# Shaping a minibinder to a PilZ domain

The surface this binder covers is largely nonpolar: a set of strands and a loop rich in glycine and proline, with a few charged side chains around them. It belongs to a PilZ domain-containing protein from Betaproteobacteria. The binder has 64 residues and lays its first helix along this surface, with support from its third and fourth helices.

Target sequence: MPPFDPYHERRGARRLQMGCKARIKSLHTGETHYGECVDLSVDGMAFRSSFVPQHGERLSVIVLAPAVGGLPGKPLEAEVEVRRCNEVKRGLVYEIGTRIIKRKN

Starting binder: MSEEEREKKLIKMTVLAYADDPEVRERLKKMGISDEEFKKKLEELAEESLEKLRKFAKKVIGVQ

This is the structural model for those sequences.
């Protein structure tokens, strides 16, 4: 997980801050992980995180959709199931593809 | 990613976060838009222009 250092992350942060902040809780272990939601559709979500889940792992996620374009931001809560996990940056960043089981709000 | 493309993506994510709001669901129903059509409409408007996407998003969410 890269450190939160605004002076070292200025240029990289622009590219890494393309998604929405996400809190990911494993319903299998109870552990909480942090990352970013990088894709959202009616039936799926993709995240980027250092978390390496198991296929089929159930997750409770909160995604902070930002205030943008004159729209107020809103948290999105959902239970999702892991369908894929692909390496984006070896040992540091994985892309986790999930299926939405249910939206909680 | 361009600034415009990033803003379109963020608007789409924010509008989708409101999709389960009862007032938003009622507005979509009055507009004749199903949940499936809602995603397609967002993508269609994003292809047309950022301004059209913003206008639709504000109408759905109920902001001026």
């Amino acid at each position: 997980m890269p450190p939160f250092d605004p002076y070292h992350e200025r240029r990289g942060a622009r590219r890494l801050q393309m998604g929405c902040k996400a809190r990911i809780k494993s319903l299998h272990t109870g552990e909480t992980h942090y990352g970013e939601c990088v894709d959202l559709s009616v039936d799926g979500m993709a995240f980027r995180s250092s978390f390496v889940p198991q296929h089929g792992e159930r997750l409770s996620v909160i995604v902070l959709a930002p205030a943008v374009g004159g729209l107020p931001g809103k948290p999105l809560e959902a239970e999702v199931e892991v369908r894929r996990c692909n390496e984006v940056k070896r040992g540091l960043v994985y892309e986790i593809g999930t299926r939405i089981i249910k939206r909680k709000n | 990613m361009s600034e415009e493309e990033r803003e379109k993506k963020l608007i789409k994510m924010t509008v989708l976060a409101y999709a389960d709001d009862p007032e938003v669901r009622e507005r979509l129903k009055k507009m004749g838009i199903s949940d499936e059509e809602f995603k397609k409409k967002l993508e269609e408007l994003a292809e047309e222009s950022l301004e059209k996407l913003r206008k639709f998003a504000k109408k759905v969410i109920g902001v001026q």

All structures and changes in binding described here come from computation, not measurement. Every swap is in the binder, and each trial is compared with the working design, the best one so far.

## The first helix and its flanks

Trial 1. What happens with Leu10Asn + Glu43Arg, in the first and third helices?

Result: The pair is predicted to strengthen binding. Asn10 rests against the target's Pro66 and Val68 just as leucine does, so this site tolerates a polar side chain. Arg43 grazes the target's Val42, whereas glutamate has no lasting contact. These small differences do not explain the gain, and neither swap can be credited alone. Both enter the working design.

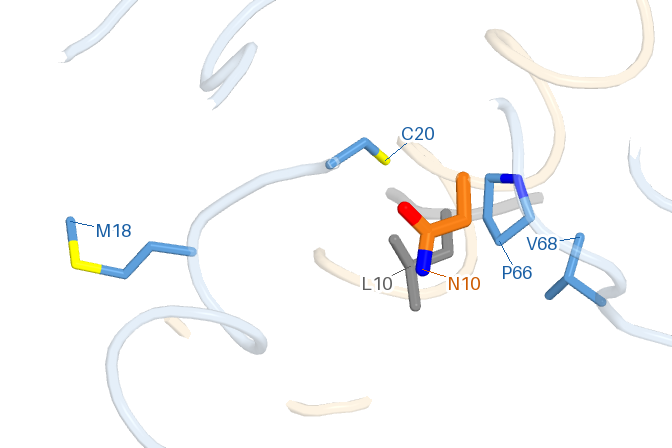
Leu10Asn near the target's Pro66 and Val68, with the old side chain gray, the new one orange and target residues blue. These views use one predicted model apiece and draw its polar contacts as dashes; the text follows the consensus of the predictions, so the two can differ.

Trial 2. How does Thr14His, in the middle of the first helix, affect binding?

Result: The predicted effect is strongly negative. Thr14 hydrogen-bonds to the backbone of the target's Pro66 and lies against its Leu71. With histidine, the binder has no reliable placement. A ring may fit poorly where a short hydroxyl-bearing side chain reaches the backbone, and threonine stays.

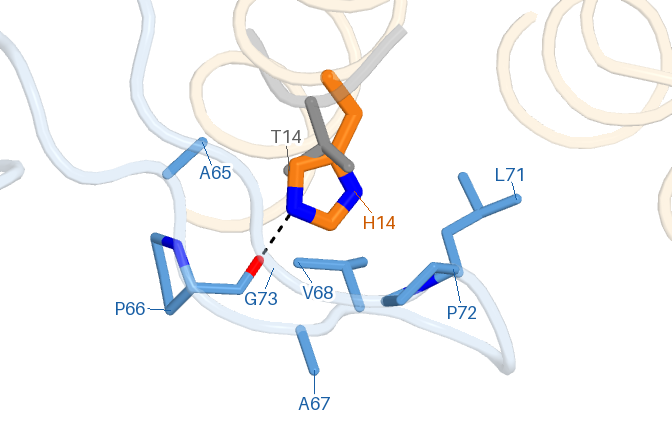
Thr14His beside the target's Pro66, Val68 and Leu71.

Trial 3. What does Tyr18Pro do at the end of the first helix?

Result: This variant is predicted to bind far worse. Tyr18 hydrogen-bonds to the backbone of the target's Pro72 and leans on both Pro72 and Lys74. The proline variant cannot be positioned with confidence. Proline lacks the aromatic ring and has no backbone NH, so it may both remove contacts and distort the helix. It is dropped.

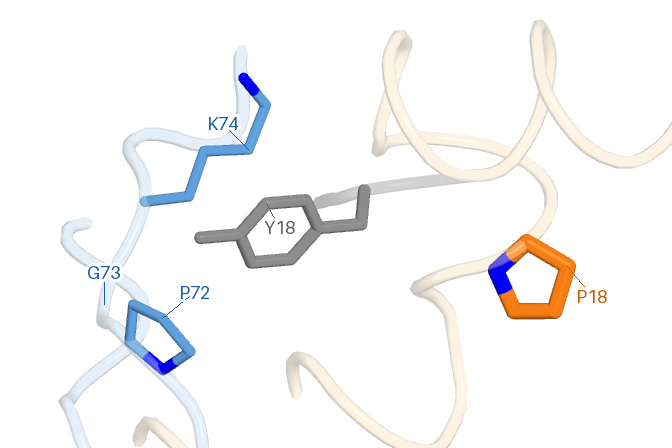
Tyr18Pro, laid onto the earlier design's pose, near the target's Pro72, Gly73 and Lys74.

Trial 4. How does the charge reversal Glu7Arg, early in the first helix, fare?

Result: It is computed to be highly unfavorable. Glu7 touches the target's Val68, but Arg7 finds no stable partner and the binder sits differently. The reversal may upset the charge balance of a helix that already carries several lysines and an arginine, though the contacts do not establish a cause. Glutamate stays.

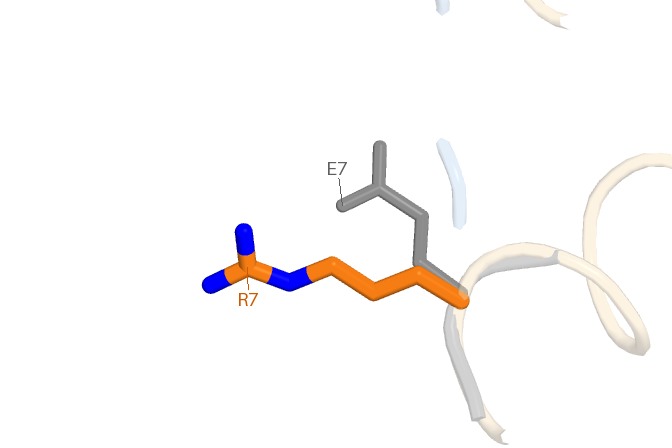
Glu7Arg, with the old binder laid onto the new pose and no target residue close enough to draw.

Trial 5. What follows from Thr14Phe + Lys39Leu, in the first and third helices?

Result: Together they are predicted to weaken binding greatly, and the arrangement of the complex becomes uncertain. Phenylalanine cannot supply threonine's hydrogen bond to the target's Pro66, while leucine removes the charge from a side chain lying against the target's Val42. Trial 2 makes the ring at position 14 a suspect, but the two effects are not separated. Neither swap is kept.

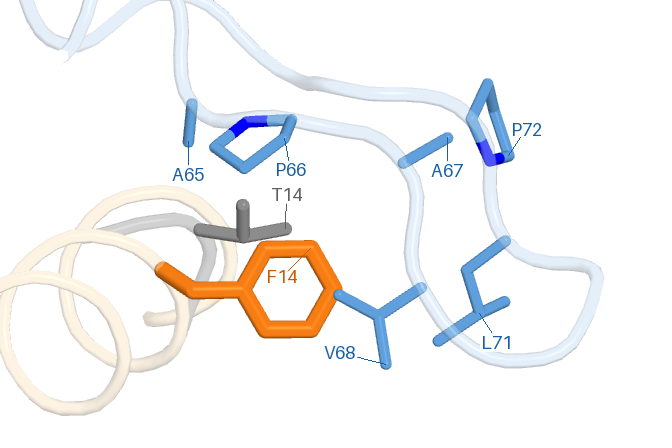
Thr14Phe among the target's Ala65, Pro66, Val68 and Leu71.

## Along the target's loop from Val68 to Lys74

Trial 6. What is the effect of Ala57Leu, in the fourth helix?

Result: Binding is predicted to be much worse. Ala57 sits against the target's Leu71, and the leucine variant has no dependable pose. A larger nonpolar side chain helps only if there is room for it. The methyl group probably fills this space already, and alanine is retained.

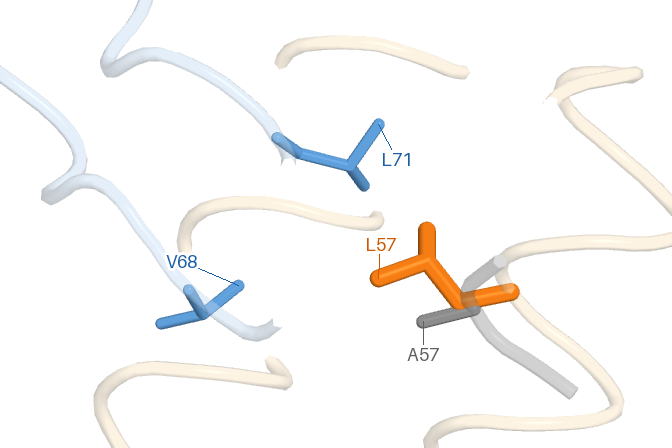
Ala57Leu next to the target's Val68 and Leu71.

Trial 7. How does Glu7Lys, in the first helix, compare with the working design?

Result: The predicted effect is negative, though milder than with arginine. Lys7 loses glutamate's contact with the target's Val68, and the binder's Asn10 loses it too. The binder's Thr14 now meets that valine, and its Val63 meets the target's Leu71, without making up the difference. Both basic replacements fare worse, suggesting that positive charge is unwelcome here. Glu7 remains.

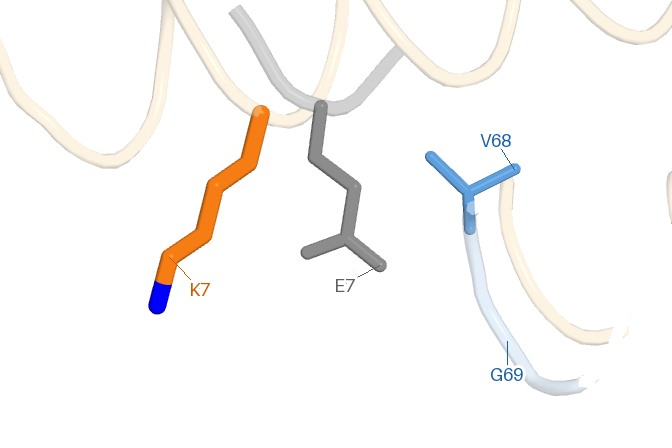
Glu7Lys near the target's Val68 and Gly69.

Trial 8. What about Thr14His + Tyr18His, one helical turn apart?

Result: The combination is computed to be very unfavorable and yields no trustworthy placement. It replaces both side chains that hydrogen-bond to the backbone of the target's Pro66 and Pro72. Since Thr14His alone does similar damage, this trial says little about histidine at position 18. The working design is unchanged.

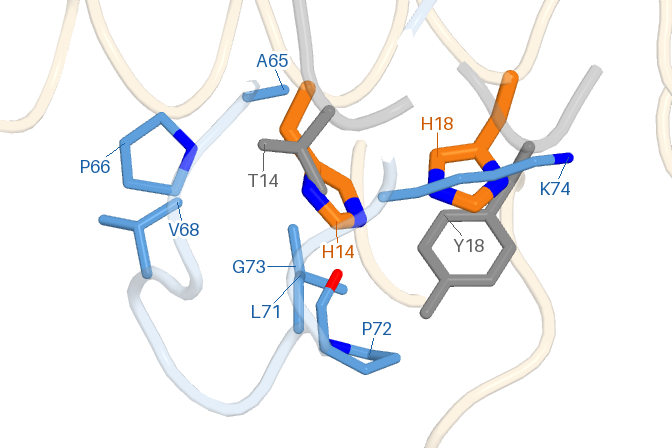
Thr14His + Tyr18His along the target's Pro66, Leu71, Pro72 and Lys74.

Trial 9. What changes with Tyr18Phe, which removes a hydroxyl group?

Result: Predicted binding is essentially unchanged. Phe18 keeps the ring contacts with the target's Pro72 and Lys74 but gives up the hydrogen bond to the Pro72 backbone. Tyrosine's bond therefore seems to add little net benefit, perhaps because water is an equally good partner. With no gain, tyrosine stays.

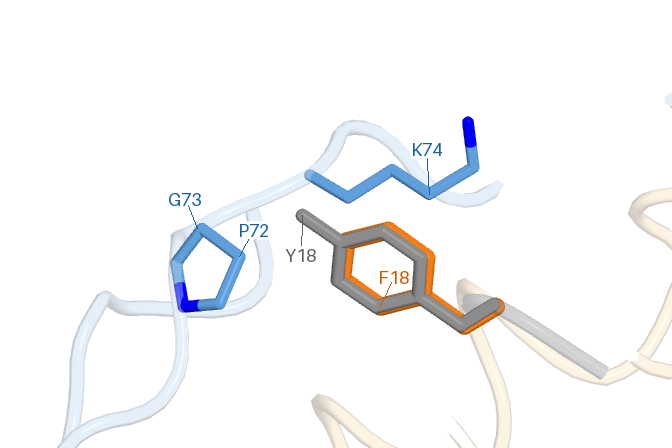
Tyr18Phe beside the target's Pro72, Gly73 and Lys74.

Trial 10. How does Asp21Met, in the loop after the first helix, turn out?

Result: It is predicted to weaken binding sharply. Asp21 forms a salt bridge with the target's Lys74, which neutral methionine cannot do, and the variant has no well-defined pose. The charge pair probably helps secure this end of the helix. Aspartate is kept.

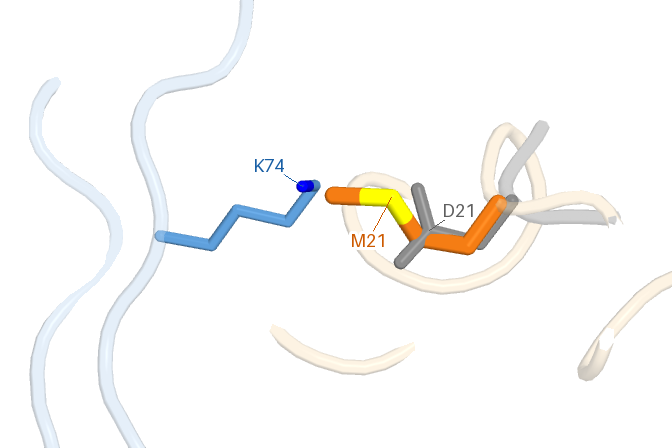
Asp21Met, laid onto the earlier design's pose, near the target's Lys74.

## The middle of the first helix

Trial 11. What does Lys12Met do to binding?

Result: This variant is predicted to bind better. Lys12 only brushes the target's Leu40, whereas Met12 settles against Leu40 and Ser41. A flexible, uncharged side chain plausibly covers this spot without the cost of burying an amino group.

Nearby, the binder's Met1 gains a backbone hydrogen bond to the target's Leu16 and a contact with its Gln17, and the binder's Lys9 reaches the target's Met18. The binder's Glu7 and Asn10 both leave the target's Val68, so those contacts appear dispensable. Met12 joins the working design.

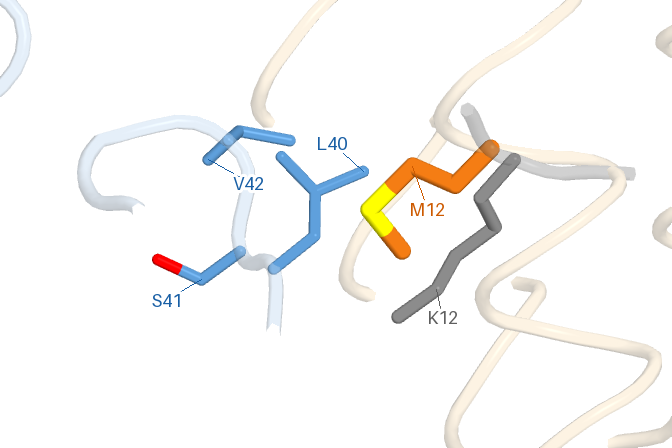
Lys12Met by the target's Leu40, Ser41 and Val42.

Trial 12. What happens next door with Met13Phe?

Result: The swap is computed to be unfavorable. Met13 nestles among the target's Met18, Cys20, Cys37, Leu40, Val63 and Ala65, of which phenylalanine keeps only Cys20 and Leu40. The binder regains contacts with the target's Val68 and Leu71, but its Met1 and Lys9 lose their hydrogen bonds to the target's Leu16 and Leu40, respectively. A rigid ring probably cannot follow the pocket as methionine does, and Met13 stays.

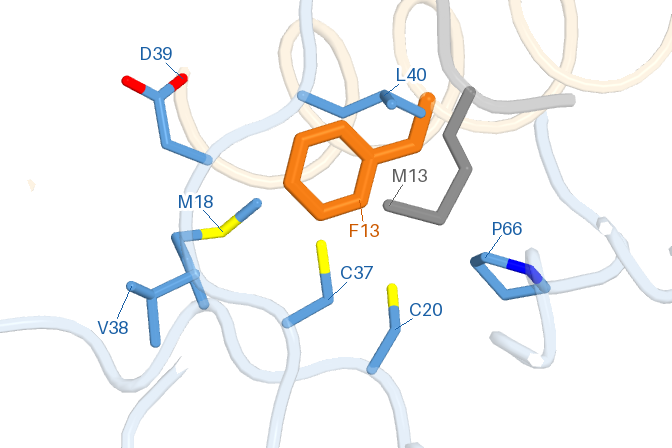
Met13Phe among the target's Met18, Cys20, Cys37 and Leu40.

Trial 13. How does Thr14His fare now that Met12 is present?

Result: It is predicted to weaken binding, though less severely than in trial 2. His14 preserves the hydrogen bond to the target's Pro66 and the contact with its Val68, and adds one with its Leu71. Other contacts appear too, but the binder's Lys39 loses a salt bridge to the target's Asp43. Fitting the ring may force a costly adjustment, so more contact need not mean a better design. Threonine stays.

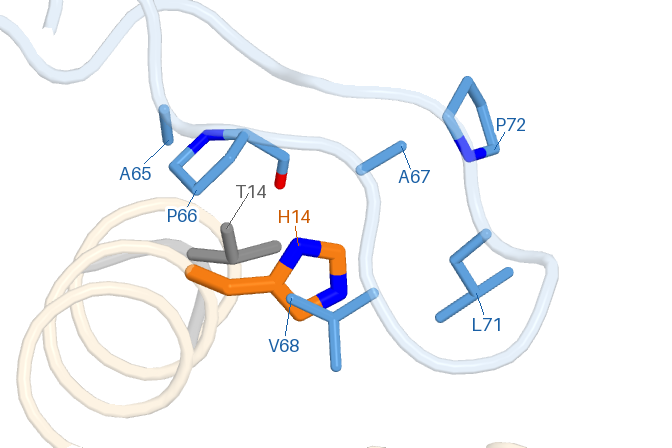
Thr14His near the target's Pro66, Val68, Leu71 and Pro72.

## Around the target's Lys74 and Arg103

Trial 14. What does Tyr18His do on its own?

Result: The predicted effect is strongly positive. His18 retains the hydrogen bond to the target's Pro72 backbone and the contact with its Lys74, while giving up its Leu71. The binder's Thr14 shifts from the target's Val68 to that leucine, and the binder's Asn10 returns to Val68. The binder's Met1 leaves the target's Gln17, and its Arg43 loses a salt bridge to the target's Asp43.

Phenylalanine is neutral and proline harmful here, so a smaller ring that still hydrogen-bonds may seat the loop better. The contacts alone do not account for so large a gain. His18 is carried forward, having first appeared in trial 8, where Thr14His could have masked any benefit.

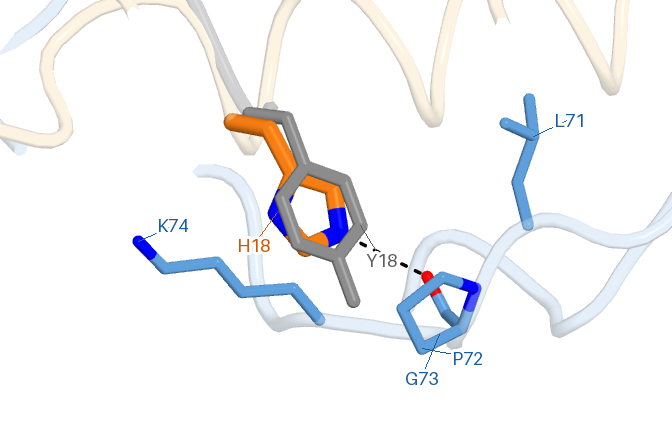
Tyr18His beside the target's Leu71, Pro72 and Lys74.

Trial 15. What is the outcome of Ala17Asn, near the end of the first helix?

Result: The variant is predicted to bind far worse, and its position on the target is unresolved. Ala17 tucks against the target's Lys74 and Leu76. Asparagine is larger, more polar and less suited to a helix, any of which could spoil a close nonpolar fit. Alanine remains.

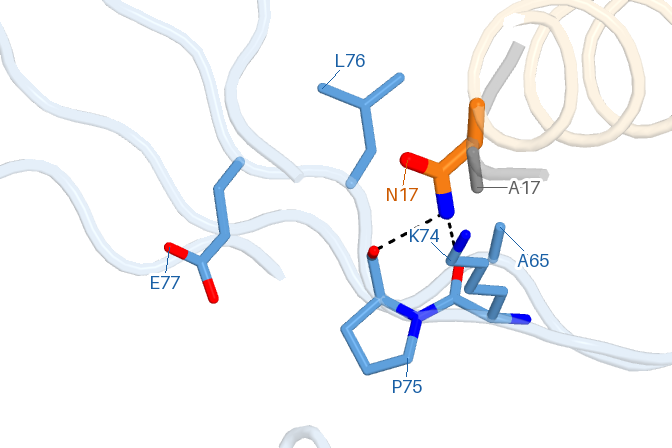
Ala17Asn near the target's Ala65, Lys74 and Leu76.

Trial 16. How does Lys39Asp + Val63Ala, in the third helix and the tail, perform?

Result: The pair is predicted to weaken binding. Asp39 still touches the target's Val42 and gains a salt bridge to its Arg103, but the binder's Asp20 loses its own bridge to that arginine. Ala63 gives up valine's faint contacts with the target's Gly70, Leu71 and Pro72, and other contacts along that loop shift. The new bridge may merely displace the old one, although neither swap can be blamed alone. Both are discarded.

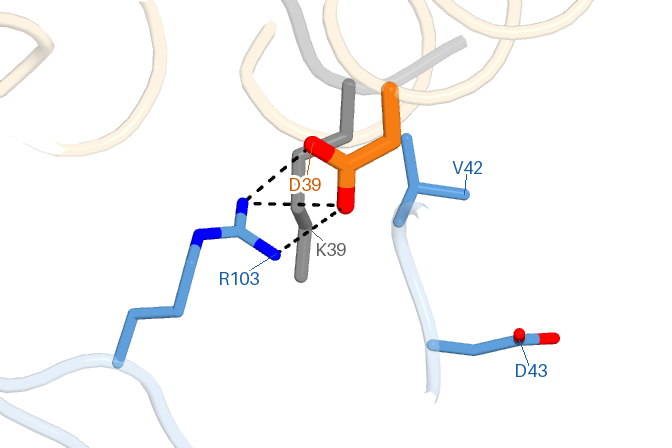
Lys39Asp near the target's Val42, Asp43 and Arg103.

## What this target wants from a binder

The best design overall carries Leu10Asn + Lys12Met + Tyr18His + Glu43Arg. It is predicted to bind far better than the starting design, with a confidently modelled interface.

Final binder: MSEEEREKKNIMMTVLAHADDPEVRERLKKMGISDEEFKKKLRELAEESLEKLRKFAKKVIGVQ

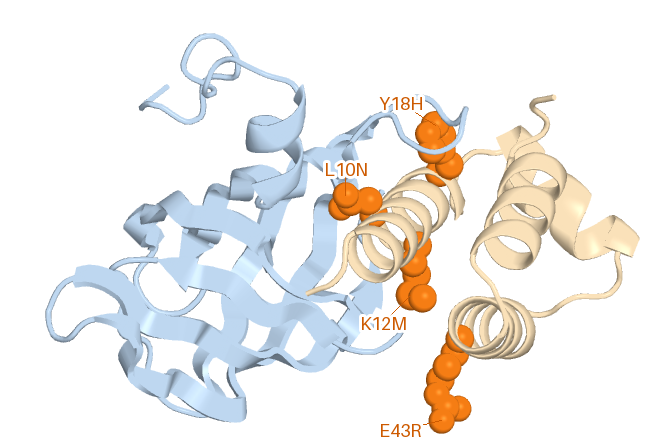
The whole final complex, with the target pale blue, the binder pale orange and side chains that differ from the start as orange spheres.

The predictions favor an interface carried by the binder's first helix. Flexible nonpolar side chains suit positions 12 and 13, with one methionine covering the target's Leu40 and Ser41 and the other filling the pocket around its Cys20, Cys37 and Ala65. Compact hydrogen-bond donors, Thr14 and His18, meet the target's backbone at Pro66 and Pro72. Alanine suits binder positions 17 and 57, facing the target's Leu76 and Leu71.

At the rim, the binder's Asp21 pairs with the target's Lys74. Its Asp20 and Asp35 pair with the target's Arg103, and its Lys9 with the target's Asp39, though these three positions are not varied here. Asn10 and Arg43 are supported only as a pair.

In the binder, the predictions argue against positive charge at position 7, rings at 13 or 14, larger side chains at 17 or 57, proline at 18 and loss of the acid at 21.